Target, a translation factor SUI1 homolog from Archaea: MFDVKLPGEFLEIEKELEKAEEKIKVRIEKRKWGRVVTIIEGIQSDPKKVASYLKSRLGCGGSVKEGYILLQGDHRKRIKKLLADCGYREEQIEVF
Starting binder, an antibody Fv with its heavy-chain and light-chain variable domains: VH: EVQLVESGGGLVKPGGSLKLSCTASGFTFSDYSMSWVRQTPEKRLEWVAFILHNSSEIYYPDTVKGRFTISRDNAENTLYLQMSSLKSEDTAIYYCARFDIDSLDYWGLGTTLTVSS VL: DIQMTQSPSSLSASLGGRVTITCKASQDIENLLAWYQHKPGKGPRLLIHYADTLQPGIPSRFSGSGSGRDYSFSISNLEPEDVATYYCLQTLDDMSFGAGTKLELK

Co-folded model of the target and the binder:
Amino acid sequence: MFDVKLPGEFLEIEKELEKAEEKIKVRIEKRKWGRVVTIIEGIQSDPKKVASYLKSRLGCGGSVKEGYILLQGDHRKRIKKLLADCGYREEQIEVF
Amino acid sequence: EVQLVESGGGLVKPGGSLKLSCTASGFTFSDYSMSWVRQTPEKRLEWVAFILHNSSEIYYPDTVKGRFTISRDNAENTLYLQMSSLKSEDTAIYYCARFDIDSLDYWGLGTTLTVSS
Amino acid sequence: DIQMTQSPSSLSASLGGRVTITCKASQDIENLLAWYQHKPGKGPRLLIHYADTLQPGIPSRFSGSGSGRDYSFSISNLEPEDVATYYCLQTLDDMSFGAGTKLELK
């Protein structure tokens, strides 16, 4: 009998490969009172952890929404570097 | 240190006019949107005007629309509120306040307007 | 217009105690809620913005929470300097304030 199970280290590699396939889009939206928000789409691997890191490093408010991360303010200048700290490559990230 | 200093308050009869000023220091005034907020004798806080950092957008509540005009002079670091057709319910302490990201983060000490016959 | 219902209108508490003030919005305000302390002869002081984010220099005994329409503000370890009136403010659409809560010491 042949029983093939993925060991724990192979499951971690599979998750890393799936994360490496994510396509991240960053854009801003205008709100009333001249407020600007940064919208980050395409993060499927633990978006709450990513959002918590971004909020802490940027010193801003924000939340995880269905399908995207919302941050208060315009963070386009720093966002690629901070997402790299979260393990994303620059080629995965498109900033509009 | 951020400072906002209001001036120009006083006693005015109903139907009269008055112009308030607010001088800003300790920050780059032209980078910030500004607001006027008043406190009534009943201790309620009421927003009365908002102006974007470059004056391109201006907002008023219906209670003052058409009677109040907010403006700013970024070269002089000064915010203004021109008030006309004043009513007794306009009696209040008027505060100048700075808007940053999502809230009014610094306020002046206020200047008092009394509208009484 | 977004109505802000603040409760209670006044409260009295002992030094070292804890108080909680609430604000309810007439619609979801997306955490765009600030809390202010106001003392006579001074301008209001921003304590908390974005529902739960403490302003720099504000003691951690002040806290905020909530989402959607329902928001809370708490002061722990009450000190004499906390005697003031407290207000909430929403900034989603046209600014509007709660009616205020006057805090007194017993």

Residues are numbered sequentially along each chain as shown. The target belongs to the family of eIF1, which helps ribosomes find the right start codon. The site centers on target Trp33, an exposed aromatic in a loop, with Lys32, Arg35 and Lys65 on neighboring strands, Lys55 on a helix, and a small loop of Gly59, Cys60 and Gly61. At the start, heavy-chain Trp47, Phe50, Tyr59 and Phe99 crowd around Trp33, while light-chain Asp93 and Asp94 face Lys32. Every structure and outcome here is computed, not measured, so the effects on binding, however plausible, remain predictions.

Each mutant is compared with the incumbent, the best design so far.

Problem: The first mutant carries heavy-chain Leu52Glu and Ile101Leu. Leu52 only grazes target Trp33 and Gly34; Ile101 rests against target Gln72. Does this mutant bind more tightly or more loosely than the incumbent?

Solution: Neither; it is predicted to bind about as well, and the incumbent stays. Glu52 forms a salt bridge with target Lys30 and a hydrogen bond to the backbone of Gly34, while Leu101 keeps only slight contacts. Perhaps the new charge pair, if it helps, is offset by the looser fit at 101.

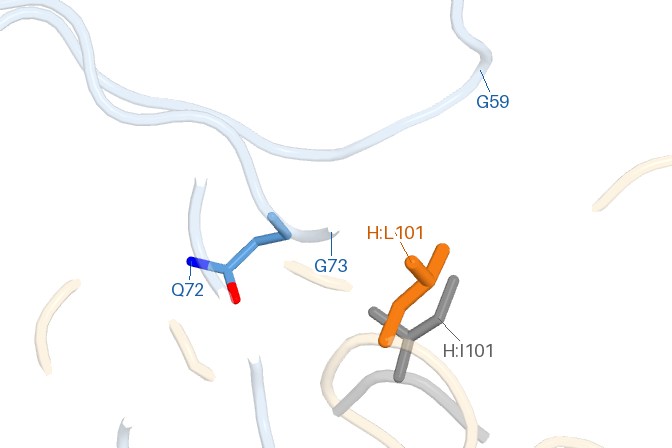
Close-up of heavy-chain Ile101Leu near target Gly59, Gln72 and Gly73, with the old side chain gray, the new one orange and target residues blue. Throughout, dashed lines are the polar contacts of just the one model drawn; the discussion ignores those that don't recur across predictions.

Problem: Next come heavy-chain Phe50Leu and Phe99Asp together. Both phenylalanines pack against target Trp33, and Phe99 also covers Arg35. If this pair is adopted, is it worth keeping?

Solution: No, predicted binding declines, and the incumbent stays. The model gives no trustworthy placement for this mutant, so its new contacts are unknown. One guess is that a small, charged Asp99 replaces an aromatic poorly beside Trp33, but the pair does not show which replacement does the harm.

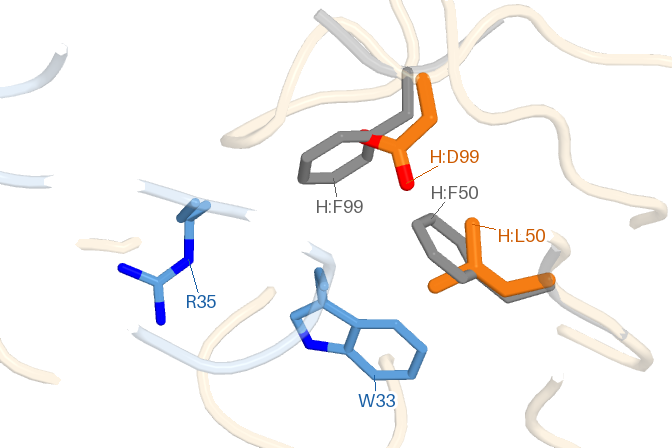
Heavy-chain Phe99Asp and Phe50Leu laid onto the earlier design's pose, near target Trp33 and Arg35.

Problem: This mutant joins heavy-chain Asp102Gly to light-chain Leu32Phe. Asp102 lies at the fringe of target Arg35 and Gln72; Leu32 packs on Arg35. Do the replacements make the association less stable?

Solution: No, the computed stability is about the same, and the incumbent stays. Phe32 still covers Arg35, and Gly102 remains at the fringe. Light-chain Thr91 gains a hydrogen bond to Arg35, and the backbone of heavy-chain Ile101 gains one to Gln72. A likely reason for the small effect is that one nonpolar side chain replaces another at 32.

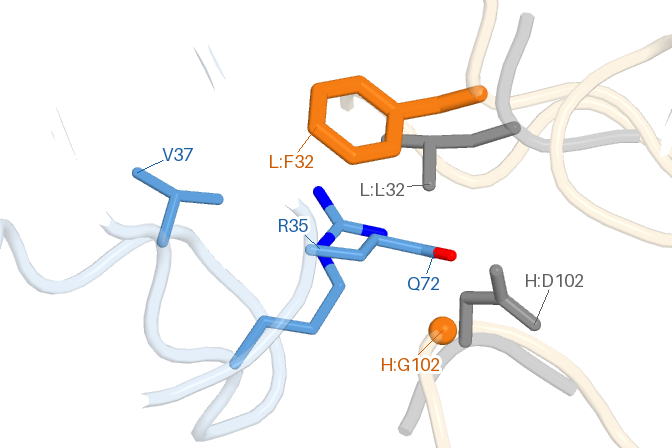
Close-up of light-chain Leu32Phe and heavy-chain Asp102Gly near target Arg35, Val37 and Gln72.

Problem: Now heavy-chain Leu52Ile is paired with light-chain Tyr50Arg. Leu52 has slight contact with target Trp33 and Gly34, while Tyr50 packs on Gly61, Gly62 and Gln72. Is the mutant a tighter or a looser binder than the incumbent?

Solution: About equal, by prediction, so the incumbent stays. Yet the binder settles differently. Arg50 packs on Gly59 and Cys60 and hydrogen-bonds to the backbone of Gly59. Light-chain Asp28 now pairs with Lys65, but heavy-chain Phe99 and light-chain Leu32 let go of Arg35. The gains and losses may roughly cancel.

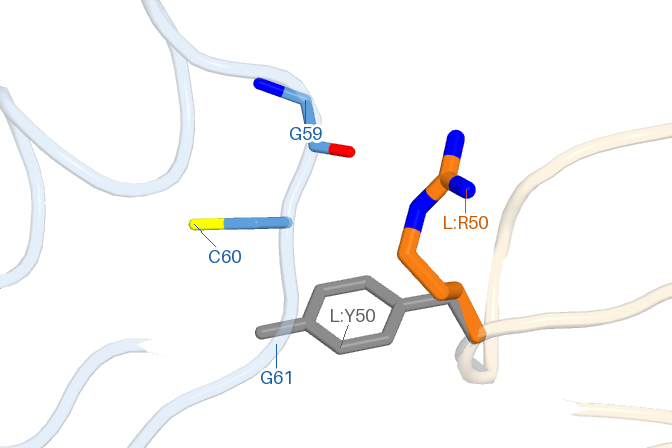
Light-chain Tyr50Arg near target Gly59, Cys60 and Gly61, with the old binder laid onto the new pose.

Problem: Consider heavy-chain Glu57Gln with light-chain Asp93Ile. Glu57 just reaches target Lys30; Asp93 packs on Lys32 and forms a salt bridge with it. Are these replacements worth keeping?

Solution: Not especially; predicted binding barely changes, and the incumbent stays. Gln57 makes no steady contact, and Ile93 merely brushes Lys32. Light-chain Asp94 still offers Lys32 a negative partner, which may be why losing the charge next door costs so little.

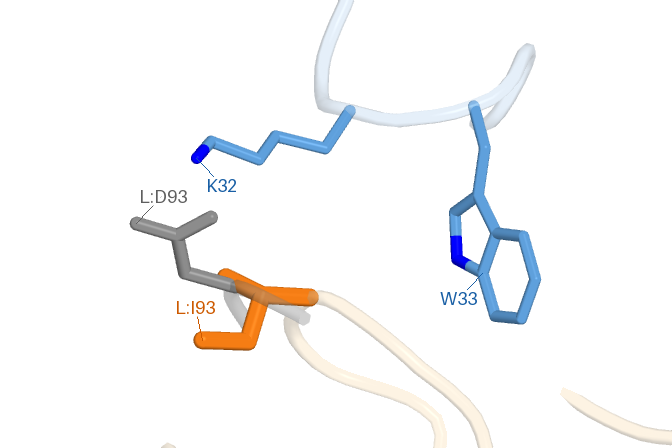
Close-up of light-chain Asp93Ile near target Lys32 and Trp33.

Problem: Two heavy-chain replacements follow, Ser33Val and Tyr59Leu. Ser33 has no steady contact with the target, whereas Tyr59 packs on target Trp33. Is the association less stable with them?

Solution: No, the prediction is about the same stability, and the incumbent stays. Leu59 still packs on Trp33 and Val33 still touches nothing steadily, although the backbone of light-chain Thr91 loses its hydrogen bond to Trp33. Probably leucine offers enough nonpolar surface to stand in for tyrosine here.

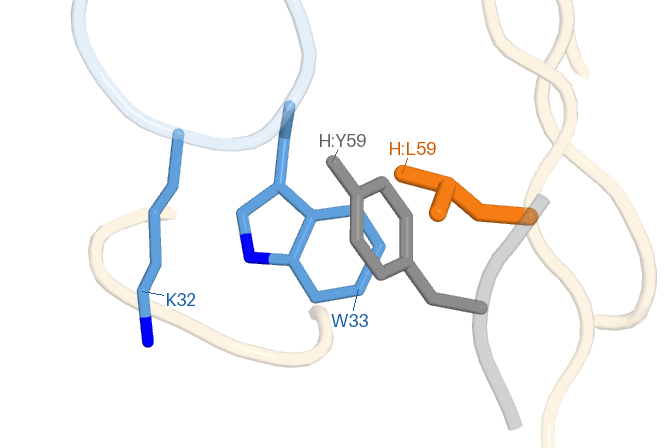
Close-up of heavy-chain Tyr59Leu near target Lys32 and Trp33.

Problem: Heavy-chain Phe99Gln arrives with light-chain Leu92Phe. Phe99 packs on target Trp33 and Arg35; Leu92 makes light contact with Lys32, Trp33 and Arg35. Would you expect tighter or looser binding than the incumbent's?

Solution: Neither; the two are predicted to bind about equally, and the incumbent stays. Gln99 swaps aromatic packing for a hydrogen bond to the backbone of Trp33, and the backbone of Phe92 bonds to Arg35. A neutral polar side chain may recover at 99 some of what the ring gave, though Phe92 could also be compensating.

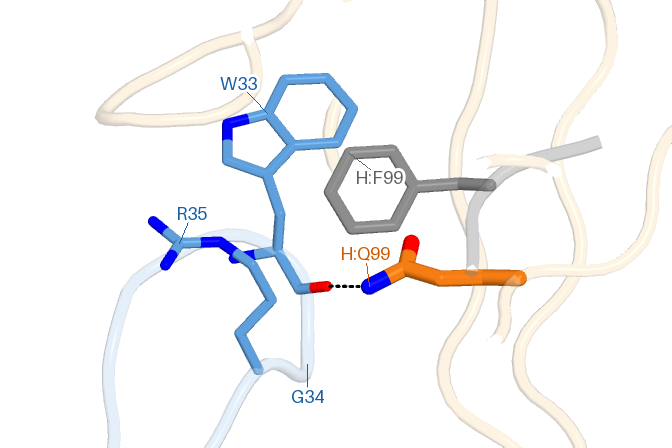
Close-up of heavy-chain Phe99Gln near target Trp33, Gly34 and Arg35.

Problem: Light-chain Tyr50Arg returns, this time with light-chain Asn31Asp. Asn31 has no steady contact; Tyr50 packs on target Gly61, Gly62 and Gln72. Is this pair worth adopting?

Solution: Yes, predicted binding improves by a large margin, and this mutant becomes the incumbent. Asp31 forms a salt bridge with target Lys55, packs on Gly61 and hydrogen-bonds to the backbone of Gly62. Arg50 again bonds to the backbone of Gly59, and light-chain Asp28 again pairs with Lys65. Since Arg50 beside heavy-chain Leu52Ile brought no clear change, the new charge pair at Lys55 is a likely contributor, though this mutant alone cannot prove it.

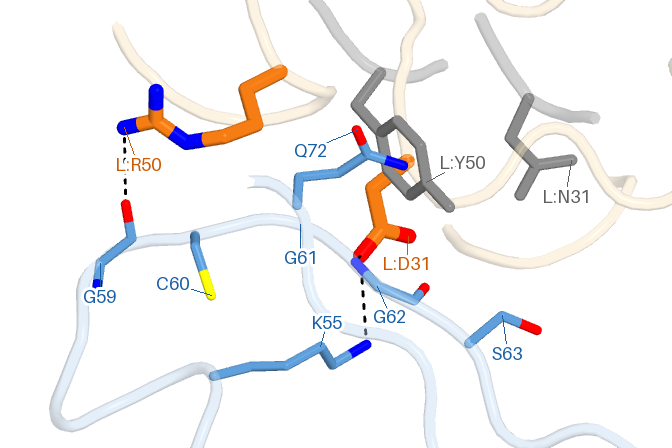
Close-up of light-chain Tyr50Arg and Asn31Asp near target Lys55, the Gly59 to Ser63 stretch and Gln72.

Problem: With Asp31 and Arg50 in place, light-chain Asp94Pro is tried alone. Asp94 holds a salt bridge with target Lys32. Does the replacement make the association less stable?

Solution: Yes, it is predicted to be less stable, and the incumbent stays. Pro94 only skims Trp33. Heavy-chain Ile101 and light-chain Thr91 gain hydrogen bonds to Arg35, yet these do not rescue the design. Proline's rigidity may suit this loop badly, but the contacts do not settle the matter.

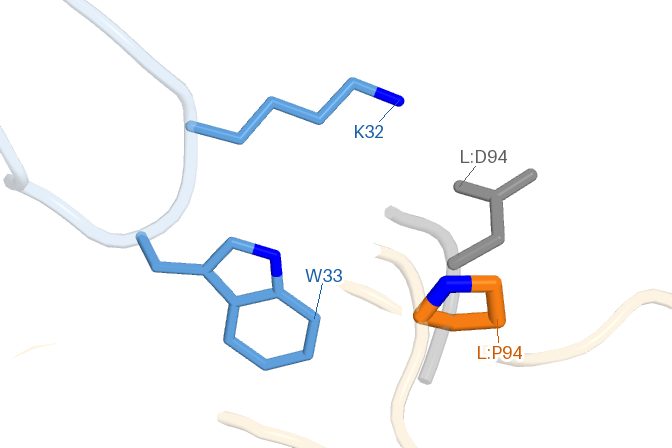
Close-up of light-chain Asp94Pro near target Lys32 and Trp33.

Problem: The same position now receives light-chain Asp94Trp. Again the residue replaced is the partner of target Lys32. Does the mutant hold the target more tightly or more loosely than the incumbent?

Solution: More loosely, according to the prediction, so the incumbent stays. Trp94 packs on both Lys32 and Trp33, but heavy-chain Tyr59 loses its own packing on Lys32. The bulky ring may be crowding a neighbor, so extra contact at one position need not mean better binding overall.

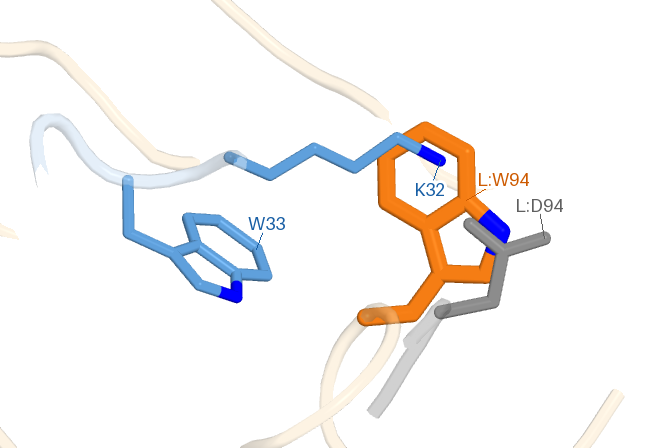
Close-up of light-chain Asp94Trp near target Lys32 and Trp33.

Problem: Light-chain Asp94Gly removes the side chain that pairs with target Lys32 and puts almost nothing in its place. Is it worth keeping?

Solution: Not especially; predicted binding is about the same, and the incumbent stays. Gly94 barely meets Trp33, while heavy-chain Leu52 now packs there. The salt bridge to Lys32 therefore seems dispensable, and a small, flexible residue seems easier to accommodate at 94 than proline or tryptophan.

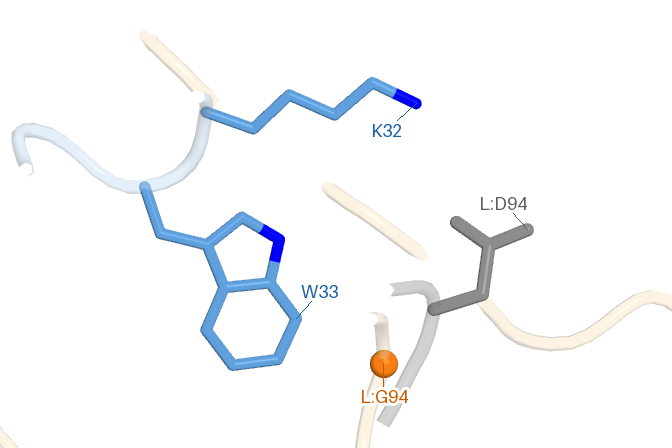
Close-up of light-chain Asp94Gly near target Lys32 and Trp33.

Problem: Heavy-chain Ile101Asp comes next, alone. In the incumbent, Ile101 has only a slight contact with target Arg35. Does placing an acid here make the association less stable?

Solution: No, the association is predicted to become more stable, and this mutant becomes the incumbent. Asp101 itself has no steady contact with the target. Its neighbor, heavy-chain Asp102, gains a salt bridge with Arg35. The benefit may thus be indirect, perhaps helped by added negative charge near a positive target residue.

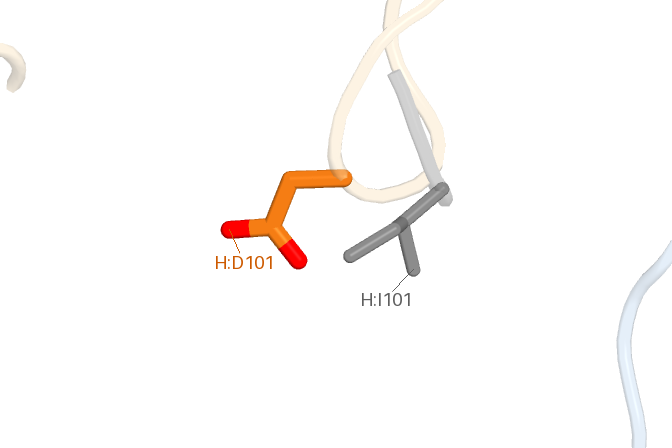
Close-up of heavy-chain Ile101Asp, with no target residue close enough to be drawn.

Problem: Light-chain Asp31Asn reverses one earlier replacement. Asp31 pairs with target Lys55, packs on Gly61 and hydrogen-bonds to the backbone of Gly62. Is binding tighter or looser once the charge is gone?

Solution: Looser, by prediction, and the incumbent stays. Asn31 keeps the packing and the hydrogen bond but loses the salt bridge, and light-chain Glu30 loses its packing on Ser63 and Lys65. As this replacement stands alone, it supports the inference that a negative charge at 31 matters.

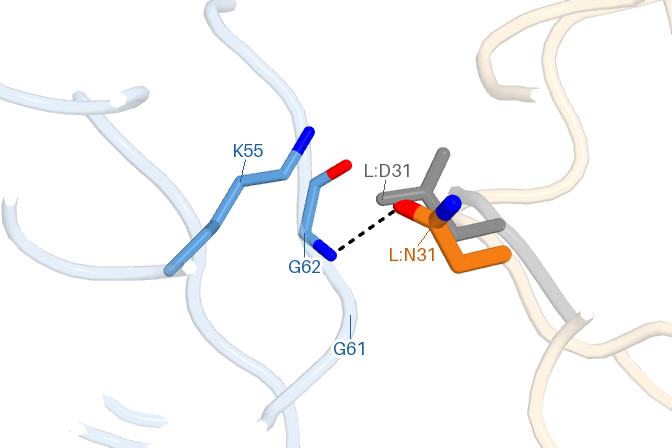
Close-up of light-chain Asp31Asn near target Lys55, Gly61 and Gly62.

Problem: Light-chain Asp94Asn also removes a charge while nearly keeping the shape, this time opposite target Lys32. Is it worth adopting?

Solution: Not really; predicted binding hardly moves, and the incumbent stays. Asn94 replaces the salt bridge with a hydrogen bond to Lys32. Like glycine, it is small, which fits the idea that size and flexibility matter more than charge at 94.

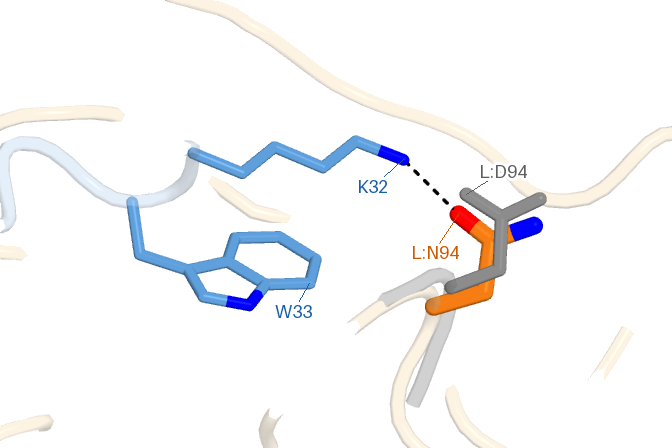
Close-up of light-chain Asp94Asn near target Lys32 and Trp33.

Problem: Heavy-chain Phe50Leu returns, now with light-chain Thr91Trp. Phe50 packs on target Trp33, and the backbone of Thr91 hydrogen-bonds to Trp33 and Arg35. Is the association less stable with this pair?

Solution: No, it is predicted to be more stable, and this mutant becomes the incumbent. Trp91 packs on Trp33 and Arg35 and keeps the backbone bond to Trp33; Leu50 still packs on Trp33. Salt bridges from heavy-chain Asp102 to Arg35 and from light-chain Asp93 and Asp94 to Lys32 disappear. The broad aromatic surface of Trp91 may outweigh them, but the pair leaves the credit shared.

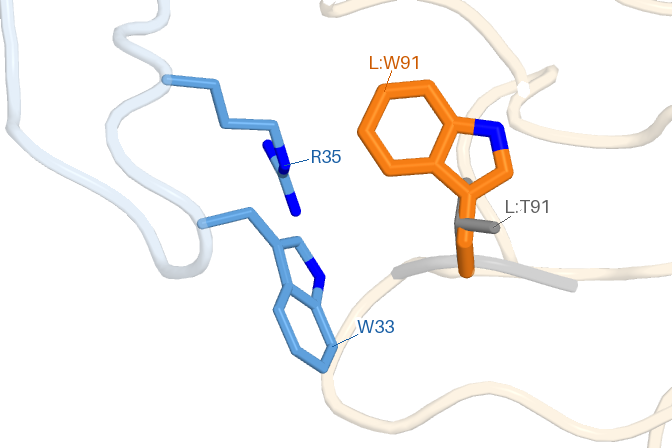
Close-up of light-chain Thr91Trp near target Trp33 and Arg35.

Problem: This mutant combines heavy-chain Tyr59Phe with light-chain Asp94Tyr. Tyr59 packs on target Lys32 and Trp33; Asp94 now has only a faint contact with Trp33. Does it bind more tightly or more loosely than the incumbent?

Solution: Much more loosely, the prediction says, and the incumbent stays. Phe59 keeps Trp33 but loses Lys32, while Tyr94 packs on both. Light-chain Asp93 regains its salt bridge with Lys32, to no avail. A bulky ring at 94 is a reasonable suspect, given tryptophan's result there, but Phe59 cannot be cleared.

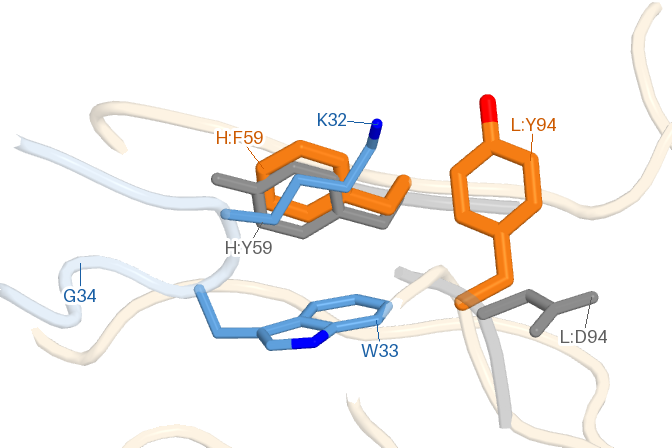
Close-up of heavy-chain Tyr59Phe and light-chain Asp94Tyr near target Lys32, Trp33 and Gly34.

The incumbent is now the overall best, and it is predicted to bind far better than the starting design. It carries heavy-chain Phe50Leu and Ile101Asp with light-chain Asn31Asp, Tyr50Arg and Thr91Trp.

Final binder: VH: EVQLVESGGGLVKPGGSLKLSCTASGFTFSDYSMSWVRQTPEKRLEWVALILHNSSEIYYPDTVKGRFTISRDNAENTLYLQMSSLKSEDTAIYYCARFDDDSLDYWGLGTTLTVSS VL: DIQMTQSPSSLSASLGGRVTITCKASQDIEDLLAWYQHKPGKGPRLLIHRADTLQPGIPSRFSGSGSGRDYSFSISNLEPEDVATYYCLQWLDDMSFGAGTKLELK

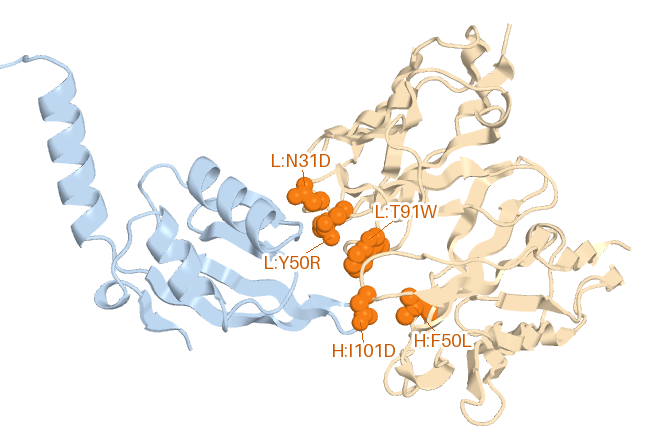
The whole final complex, with the target pale blue, the binder pale orange, and the side chains that differ from the start shown as orange spheres.

What does this target want from a binder? The predictions favor nonpolar and aromatic surface around target Trp33, supplied by heavy-chain Trp47, Leu50, Leu52, Tyr59 and Phe99 and by light-chain Trp91 and Met95. Exact shape is often negotiable: leucine at heavy-chain 59 and glutamine at 99 each hold level in paired mutants, whereas aspartate at 99 appears in a pair that declines.

They also favor acids facing the target's lysines. Light-chain Asp31 opposite Lys55 has the clearest support, because asparagine alone weakens the prediction. Asp28 and Glu30 reach Lys65 in the final model, though neither is tested by replacement. Light-chain Arg50 suits the Gly59 to Gly61 loop, but its large gain comes only alongside Asp31. Heavy-chain Asp101 helps by itself without touching the target, so its reason stays uncertain.

Not every charge pair pays. At light-chain 94, aspartate, asparagine and glycine perform alike, so the predictions favor something small there and advise against proline and tryptophan, and probably tyrosine. Counting new contacts is a poor guide; what matters is whether the whole interface still fits.